User: A tryptophan, the only one in its chain, sits in the site that a 90-residue minibinder covers on a LysM domain-containing protein from a Xanthomonadales bacterium.

The target sequence is MGIFDQIKNAFGGKTESEPEPEPNRVADDVQEPVGADSSANAGSETYTVQSGDTLWKISEQVYGDGSSYMKIFEANTGLLENPDQIFPGQELIIPRL

The starting binder is SPKSRKEIRRDIRIALYYLLSIVAAGESLRLALKYMNIIAEYIKDNGEEVLEIIEEIYERNKDHDEEHAELILDAKEWIEKEIEEVRAAN

Predicted complex (target, then binder):
Amino acid sequence: MGIFDQIKNAFGGKTESEPEPEPNRVADDVQEPVGADSSANAGSETYTVQSGDTLWKISEQVYGDGSSYMKIFEANTGLLENPDQIFPGQELIIPRL
Amino acid sequence: SPKSRKEIRRDIRIALYYLLSIVAAGESLRLALKYMNIIAEYIKDNGEEVLEIIEEIYERNKDHDEEHAELILDAKEWIEKEIEEVRAAN
Repeated sequence: MGIFDQIKNAFGGKTESEPEPEPNRVADDVQEPVGADSSANAGSETYTVQSGDTLWKISEQVYGDGSSYMKIFEANTGLLENPDQIFPGQELIIPRL
Repeated sequence: SPKSRKEIRRDIRIALYYLLSIVAAGESLRLALKYMNIIAEYIKDNGEEVLEIIEEIYERNKDHDEEHAELILDAKEWIEKEIEEVRAAN
């Protein structure tokens, strides 16, 4: 059973219109503001994209955790159309987490 | 007015990357399910596009990290099941 099946089963395998919405407390079910605030990026460094990079690889290098790659995407939405559209030589803002 | 195919593909790709990030990080199960429902909505009218895009994400990332590649394959299998459910409902 894959992880996505397990997630679905954790909520009773229901699709929509659930009659018992007793969820875990969720701090926010919407992504934090994109286009990162300049003050939130205070002390942030830049990373120059290398040949063969993905945002996952960059996240591993700069945070030690590849799963944080969407934080990099969110900080660079003015430059990046989607998380796949990075090219060698681009300078990406690396937000502090 | 309806979004262009390019805009739909962009939105699907971003949503899939959010889902993969949330699950890989071990974040809230509720948040993961939220994005799974967003993807399931896309599948209702764009199942082939969603499947094509998750395959593109796999091809781009398969050689970098085996755990990440396995997660993407798990997501693809889930998407295939959702597509079958939509087809069975029609």

How do they meet?

Expert: Structures and outcomes here are all computed predictions, with no laboratory measurement behind them. That tryptophan, target Trp56, lies beside a surface formed by Tyr69, Met70, Phe73 and the loop carrying Asp84, which the binder's first helix covers. All three binder helices also gather around the target's N-terminal helix, with its greasy Ile3, Phe4, Ile7 and Phe11. Each step makes substitutions in the binder and is compared with the working design, the best so far.

User: Does the p.Ile57Leu/p.Arg60Phe/p.Asn61Gln variant bind more tightly than the starting design?

Expert: No, predicted binding is far weaker, with no reliable placement on the target. In the second helix, Ile57 and Asn61 only graze the target, whereas Arg60 forms a salt bridge and a backbone hydrogen bond with target Asp84. Phenylalanine's side chain can make neither, so it is the likeliest culprit.

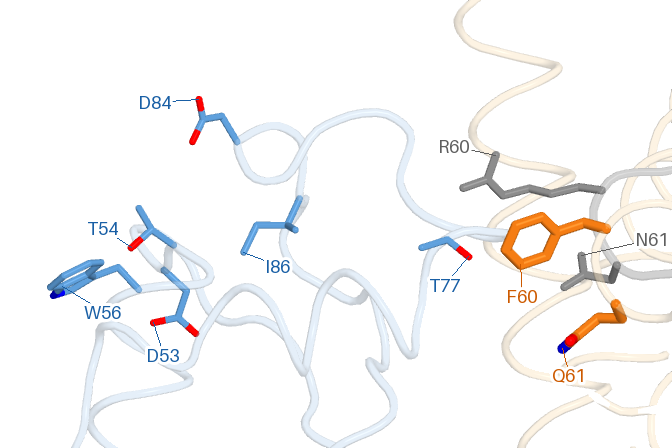
p.Arg60Phe/p.Asn61Gln near target Thr54, Trp56 and Asp84, with old side chains gray, new ones orange and target residues blue. These views use one predicted model apiece and draw its polar contacts as dashes; the text follows the consensus of the predictions, so the two can differ.

User: Would p.Tyr18His/p.Ala32Ile bind less well?

Expert: Yes, far less well by prediction, and no dependable pose emerges. Tyr18, in the first helix, rests on target Met70 and hydrogen-bonds to Glu74, while Ala32 meets target Ile7. Histidine may fall short of Glu74, or isoleucine may crowd Ile7.

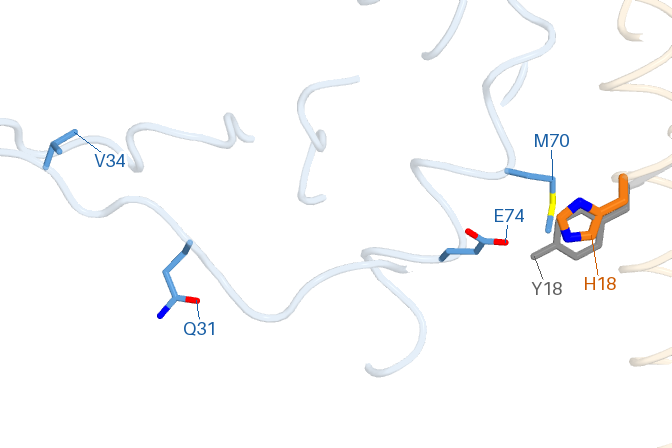
p.Tyr18His beside target Met70 and Glu74.

User: Any binding penalty from p.Lys44Arg/p.Asp74Asn?

Expert: None predicted, and no bonus either. Position 44 loses a marginal touch on target Glu16, and position 74 trades packing against target Phe4 for a brush with Ile3. Both look peripheral, and the starting design stays.

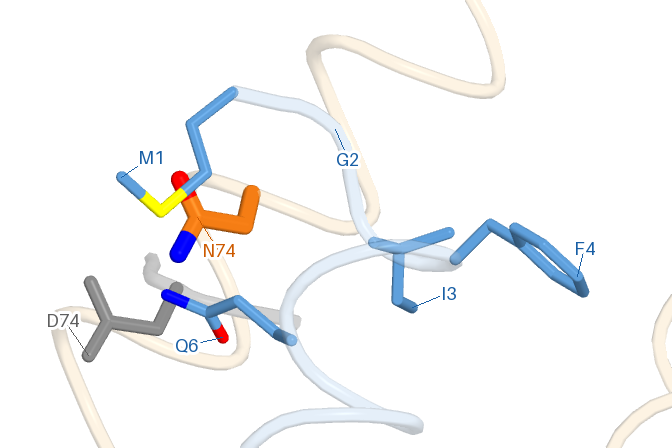
p.Asp74Asn near target Ile3 and Phe4.

User: Suppose someone swaps in p.Ser21Glu/p.Ala32Glu/p.Glu82Asp. Is that an upgrade?

Expert: No, a predicted downgrade. Glu21 gives up serine's hydrogen bond to the backbone of target Ser67, though it finds one to Met70's. Glu32 puts a charge against hydrophobic target Ile7, and the shorter Asp82 loses the salt bridge to target Lys8. Any of these could contribute.

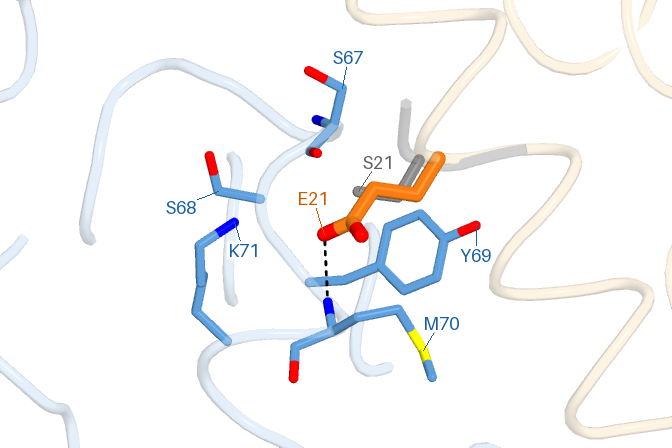
p.Ser21Glu beside target Ser67, Tyr69 and Met70.

User: Does p.Arg13Lys/p.Tyr17Asn/p.His64Gln tighten binding?

Expert: No, modelled binding is much weaker. The binder shifts, and all three positions lose steady contact. Gone are Arg13's salt bridge to target Asp84, His64's packing against target Thr54, and Tyr17's whole network: a ring against target Tyr69, Met70 and Pro83, with hydrogen bonds to Tyr69 and Asp84. Asparagine is probably too small to span that surface.

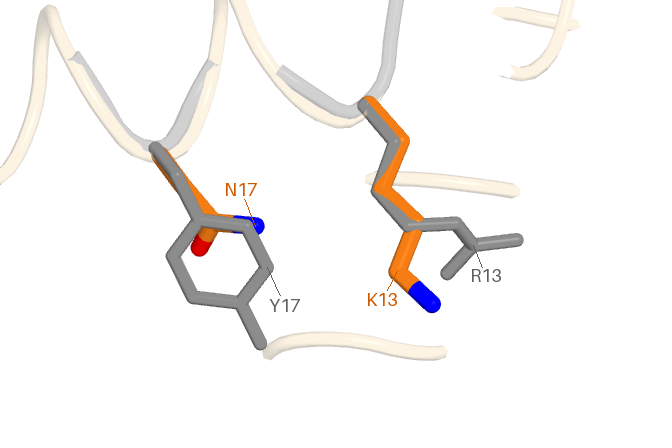
p.Arg13Lys/p.Tyr17Asn, with the old binder laid onto the new pose and no target residue close enough to draw.

User: Would p.Ile14Trp/p.Lys34Trp weaken it?

Expert: Yes, the predicted loss is large. Trp14 keeps isoleucine's contact with target Phe73 and adds Asn82 and a hydrogen bond to Glu81's backbone, while binder Arg10 loses its hold on that glutamate. Position 34 has no lasting contact either way. The contacts alone don't explain so large a drop.

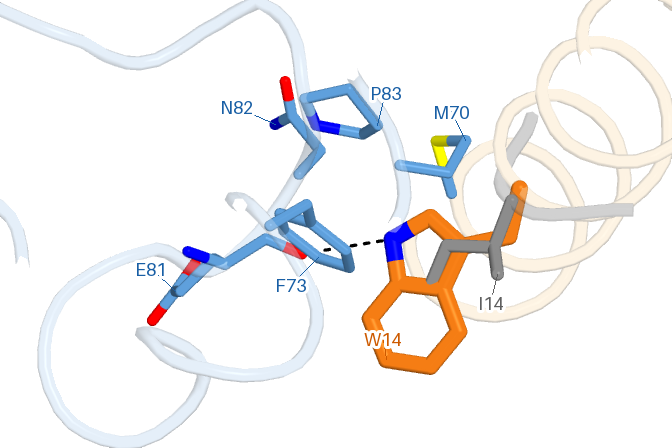
p.Ile14Trp near target Phe73, Glu81 and Asn82.

User: Is there a penalty for p.Met36Ile/p.Asp74Glu/p.Ala75Val?

Expert: Yes, a penalty is predicted. Met36 reaches target Phe4 and Ile7, but isoleucine reaches only Phe4. Positions 74 and 75 come off Phe4, as do binder Leu19 and Val23 as the pose moves. Side chains that branch close to the backbone may fit poorly around this target helix.

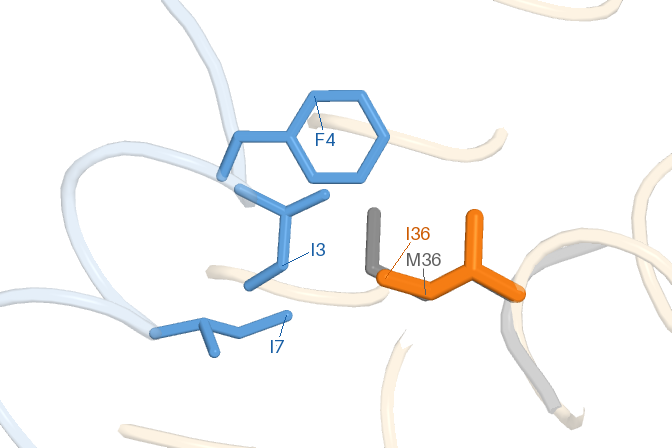
p.Met36Ile near target Phe4 and Ile7, with the old binder laid onto the new pose.

User: Would p.Arg13His/p.Tyr18Arg be an upgrade?

Expert: No, it comes out as a computed downgrade. His13 replaces the salt bridge to target Asp84 with a hydrogen bond. Arg18 gains a salt bridge to target Glu74 and still touches Met70. The new charge pair may not repay losing both the old one and an aromatic ring.

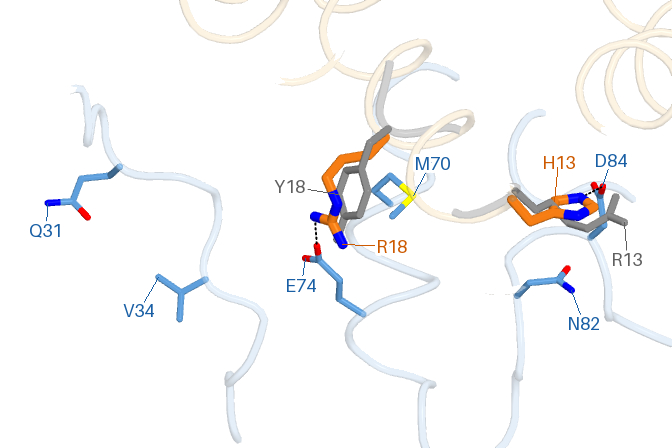
p.Arg13His/p.Tyr18Arg with target Met70, Glu74, Asn82 and Asp84.

User: Does p.Tyr35Phe/p.His64Asp bind more tightly?

Expert: Yes, it is predicted to, and it becomes the working design. At the end of the second helix, His64 only leans on target Thr54. Asp64 hydrogen-bonds to that threonine and also packs against target Trp56 and Lys57, whose positive charge should suit a carboxylate. Position 35 makes no stable contact, so aspartate is the likelier cause, though it isn't tested alone.

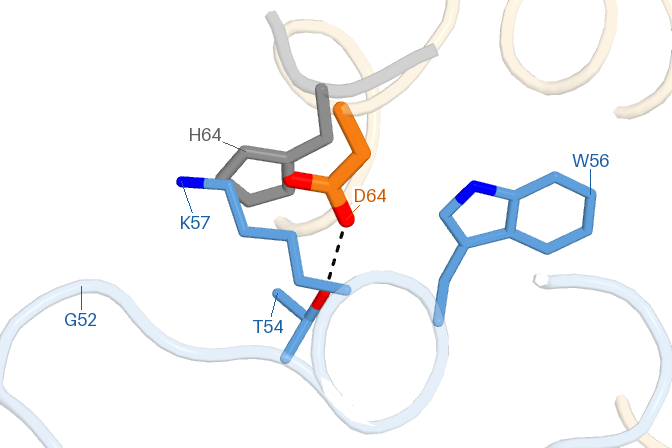
p.His64Asp beside target Thr54, Trp56 and Lys57.

User: Would p.Phe35Tyr/p.Asp65Ser/p.His68Phe bind less well than that?

Expert: No, it is expected to bind better, and all three substitutions carry forward. Ser65, in the loop, stays against target Trp56 while removing a negative charge near target Glu60. Phe68, in the third helix, touches both target Trp56 and Tyr69, where histidine reaches only Trp56. Less repulsion and fuller aromatic packing may both help. Position 35 returns to tyrosine, still away from the interface.

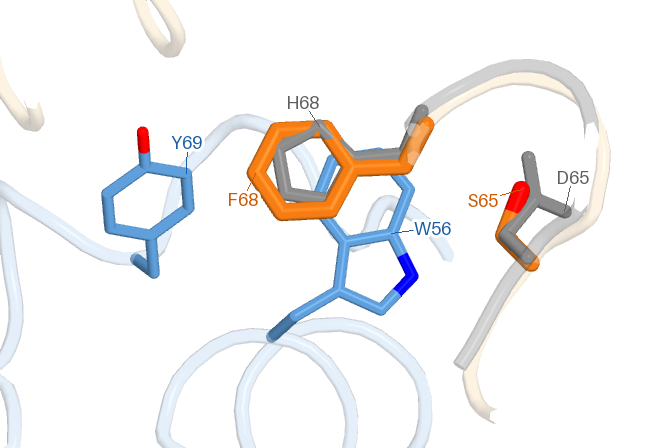
p.Asp65Ser/p.His68Phe with target Trp56 and Tyr69.

User: Any penalty from p.Arg10Ala/p.Arg60Lys?

Expert: Yes, the prediction shows one. Ala10 no longer reaches target Glu81. Lys60 still touches target Asp84 but loses the salt bridge and backbone hydrogen bond. Positive charge alone seems insufficient, perhaps because arginine's broad tip can engage side chain and backbone together.

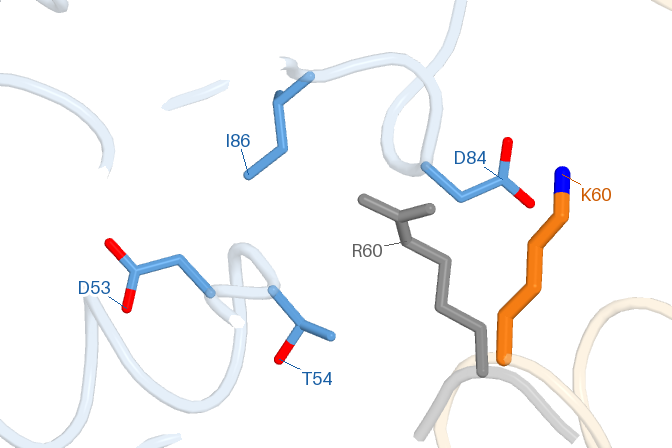
p.Arg60Lys near target Asp84 and Ile86.

User: Suppose p.Tyr17Trp/p.Val23Leu goes in. An upgrade?

Expert: No, a large predicted downgrade. Trp17 keeps tyrosine's contacts with target Tyr69, Pro83 and Asp84, but Leu23 loses target Ile3, the pose shifts, and binder Leu71 leaves target Phe4. Extra bulk at either position may stop the binder from fitting both target patches at once.

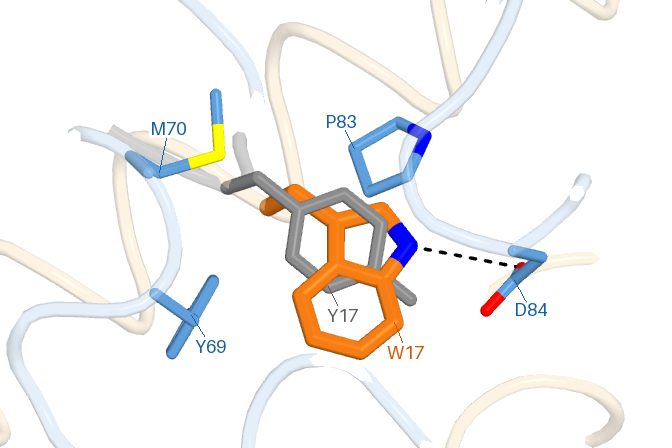
p.Tyr17Trp with target Tyr69, Pro83 and Asp84.

User: Is binding tighter with p.Tyr18Gln/p.Leu71Trp?

Expert: No, it is modelled as weaker. Gln18 keeps target Met70 but loses Glu74, and Trp71 settles against target Ile3 instead of Phe4. Each gives up a contact, so the blame cannot be assigned to just one.

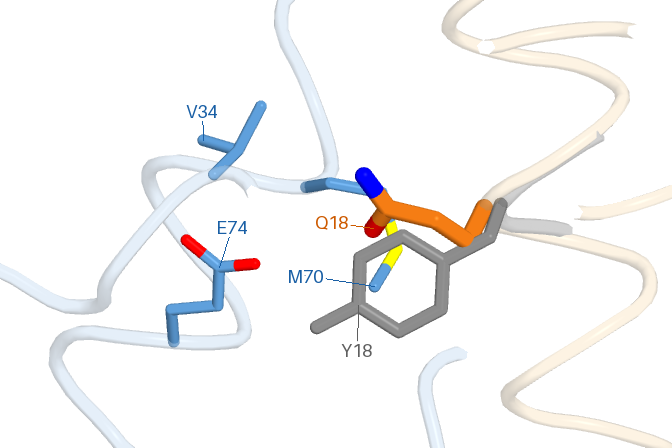
p.Tyr18Gln near target Met70 and Glu74.

User: Would p.Arg30Lys/p.Phe68Gln bind less well?

Expert: Yes, much less well in the prediction. Gln68 retains target Trp56 but loses Tyr69, and Lys30 only skims target Phe11, which arginine packs against. Both replace a flat group beside an aromatic ring with a slimmer one, plausibly loosening the fit.

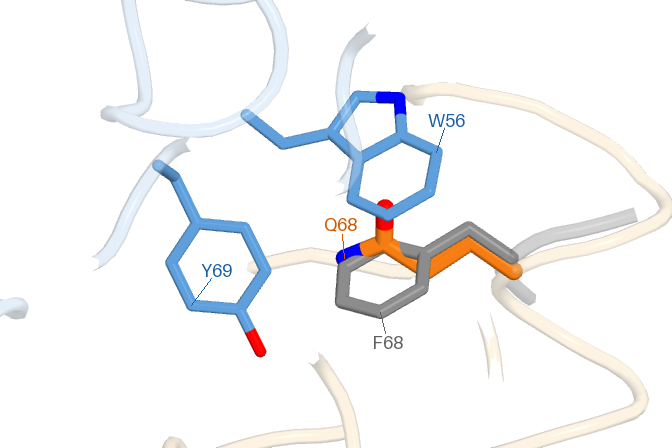
p.Phe68Gln beside target Trp56 and Tyr69.

User: Does p.Ser21Ala/p.Leu31Ala/p.Glu85Lys carry a penalty?

Expert: Neither a penalty nor a bonus is predicted, although the pose moves. Ala21 loses target Ser67 and Met70 but keeps its packing and backbone hydrogen bond with Tyr69, so the serine hydroxyl looks dispensable. Position 31 stays out of contact, and Lys85 sits near the like charge of target Lys8 without evident cost. The working design stays.

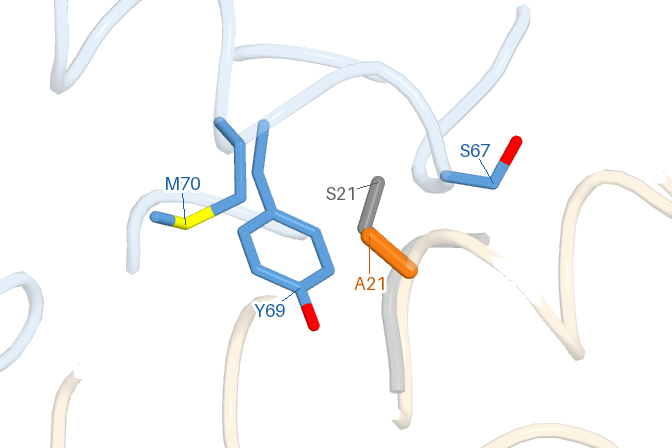
p.Ser21Ala with target Ser67, Tyr69 and Met70.

User: Would swapping in p.Tyr17Arg/p.Tyr18Phe be an upgrade?

Expert: No, it is a steep computed downgrade, with no trustworthy pose. Arginine removes the ring lying across target Tyr69 and Pro83, and phenylalanine lacks a hydroxyl to hydrogen-bond with target Glu74. The two tyrosines probably serve by combining a packing surface with a polar tip.

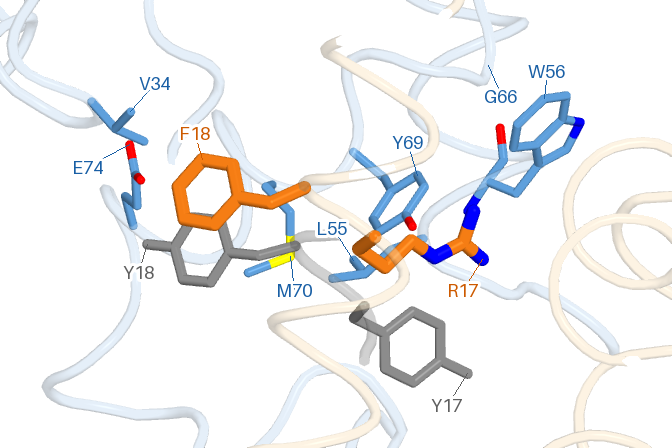
p.Tyr17Arg/p.Tyr18Phe laid onto the earlier design's pose, with target Tyr69, Met70 and Glu74.

User: Does p.Ile14Arg/p.Leu19Ala bind more tightly?

Expert: No, weaker binding is expected. Arg14 stays on target Phe73 and exchanges Asn82 for a hydrogen bond to Glu81's backbone, while Ala19 hardly reaches target Phe4. The pose shifts and binder Arg60 loses its salt bridge. As with tryptophan at 14, that added hydrogen bond accompanies a poorer result, suggesting a compact hydrophobe fits better.

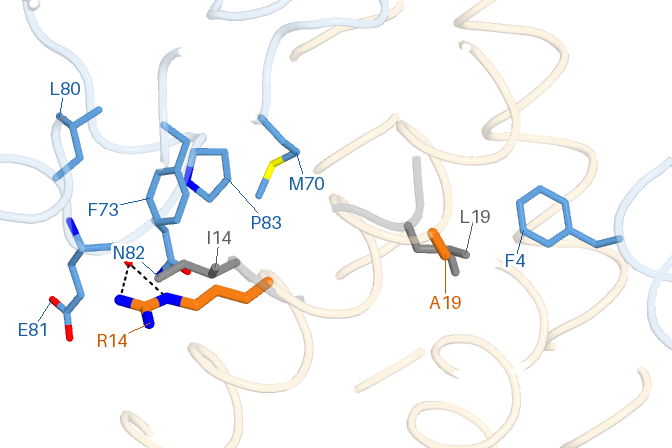
p.Ile14Arg/p.Leu19Ala with target Phe4, Phe73 and Glu81.

User: Would p.Asp11Glu/p.Ser21Ala/p.Ser65Ala bind less well?

Expert: No, about as well by prediction, so nothing is carried forward. Glu11 just brushes target Val30, Ala21 again holds target Tyr69, and Ala65 packs against target Trp56 as serine does. Small size seems to matter more than a hydroxyl at 21 and 65.

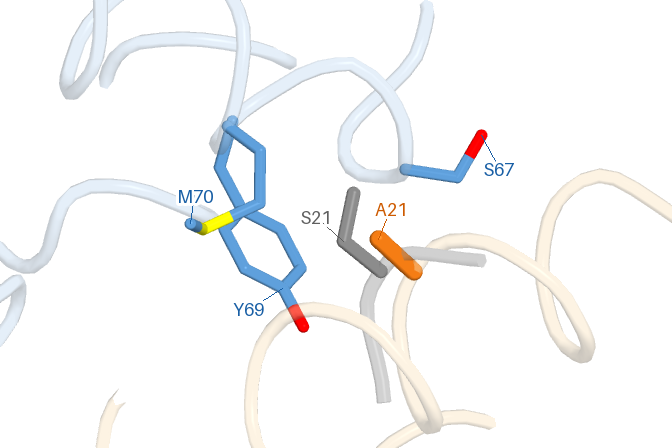
p.Ser21Ala near target Ser67, Tyr69 and Met70.

User: Any penalty from p.Leu33Trp/p.Ser65Ile?

Expert: Yes, a heavy predicted one. Trp33 spreads from target Phe11 onto Ile7, Lys8 and Gly12, and Ile65 still meets target Trp56. But the pose shifts, pulling binder Arg13 out of its packing with target Asp84 and binder Asp64 off Trp56. The added bulk may gain local contact at the expense of the overall fit.

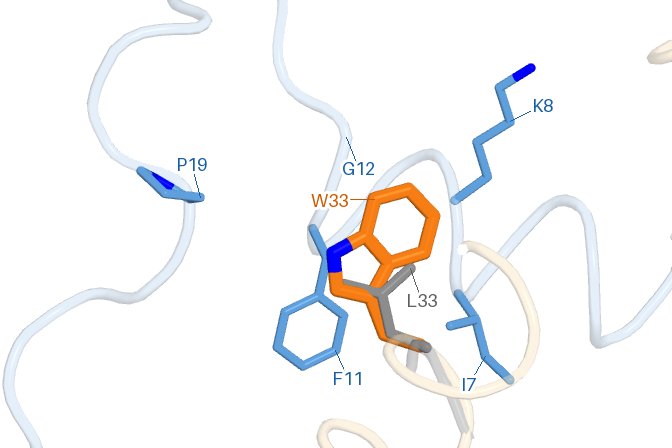
p.Leu33Trp with target Ile7, Lys8, Phe11 and Gly12.

User: Which design comes out best, and what does this target want?

Expert: The best carries p.His64Asp/p.Asp65Ser/p.His68Phe. It has a confidently modelled interface and is predicted to bind far better than the start.

Its sequence is SPKSRKEIRRDIRIALYYLLSIVAAGESLRLALKYMNIIAEYIKDNGEEVLEIIEEIYERNKDDSEEFAELILDAKEWIEKEIEEVRAAN

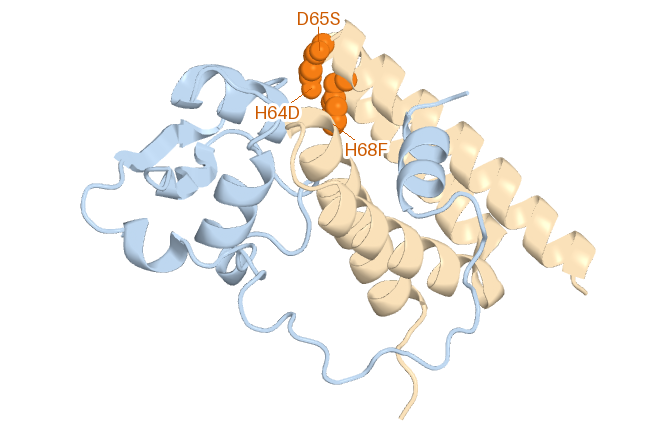
The whole final complex, with the target pale blue, the binder pale orange and side chains that differ from the start as orange spheres.

Around target Trp56, the predictions favor aspartate at binder position 64 to meet Thr54 and Lys57, a small neutral residue at 65, and phenylalanine at 68 reaching across to Tyr69. On the neighbouring surface, they favor binder Arg13 and Arg60 for target Asp84, Tyr17 and Tyr18 for packing with hydrogen bonds to target Asp84 and Glu74, compact Ile14 against target Phe73, and serine or alanine at 21. The target's N-terminal helix is best served by the existing hydrophobic lining, including binder Leu19, Val23, Leu33, Met36, Leu71 and Ala75.

They disfavor replacing those tyrosines or arginines, even conservatively, putting acids against target Ile7 or near Glu60, and forcing tryptophan into the interface. Because the substitutions come in groups, each preference is an inference, but the pattern suggests that a snug fit to both target patches matters more than extra contacts at one.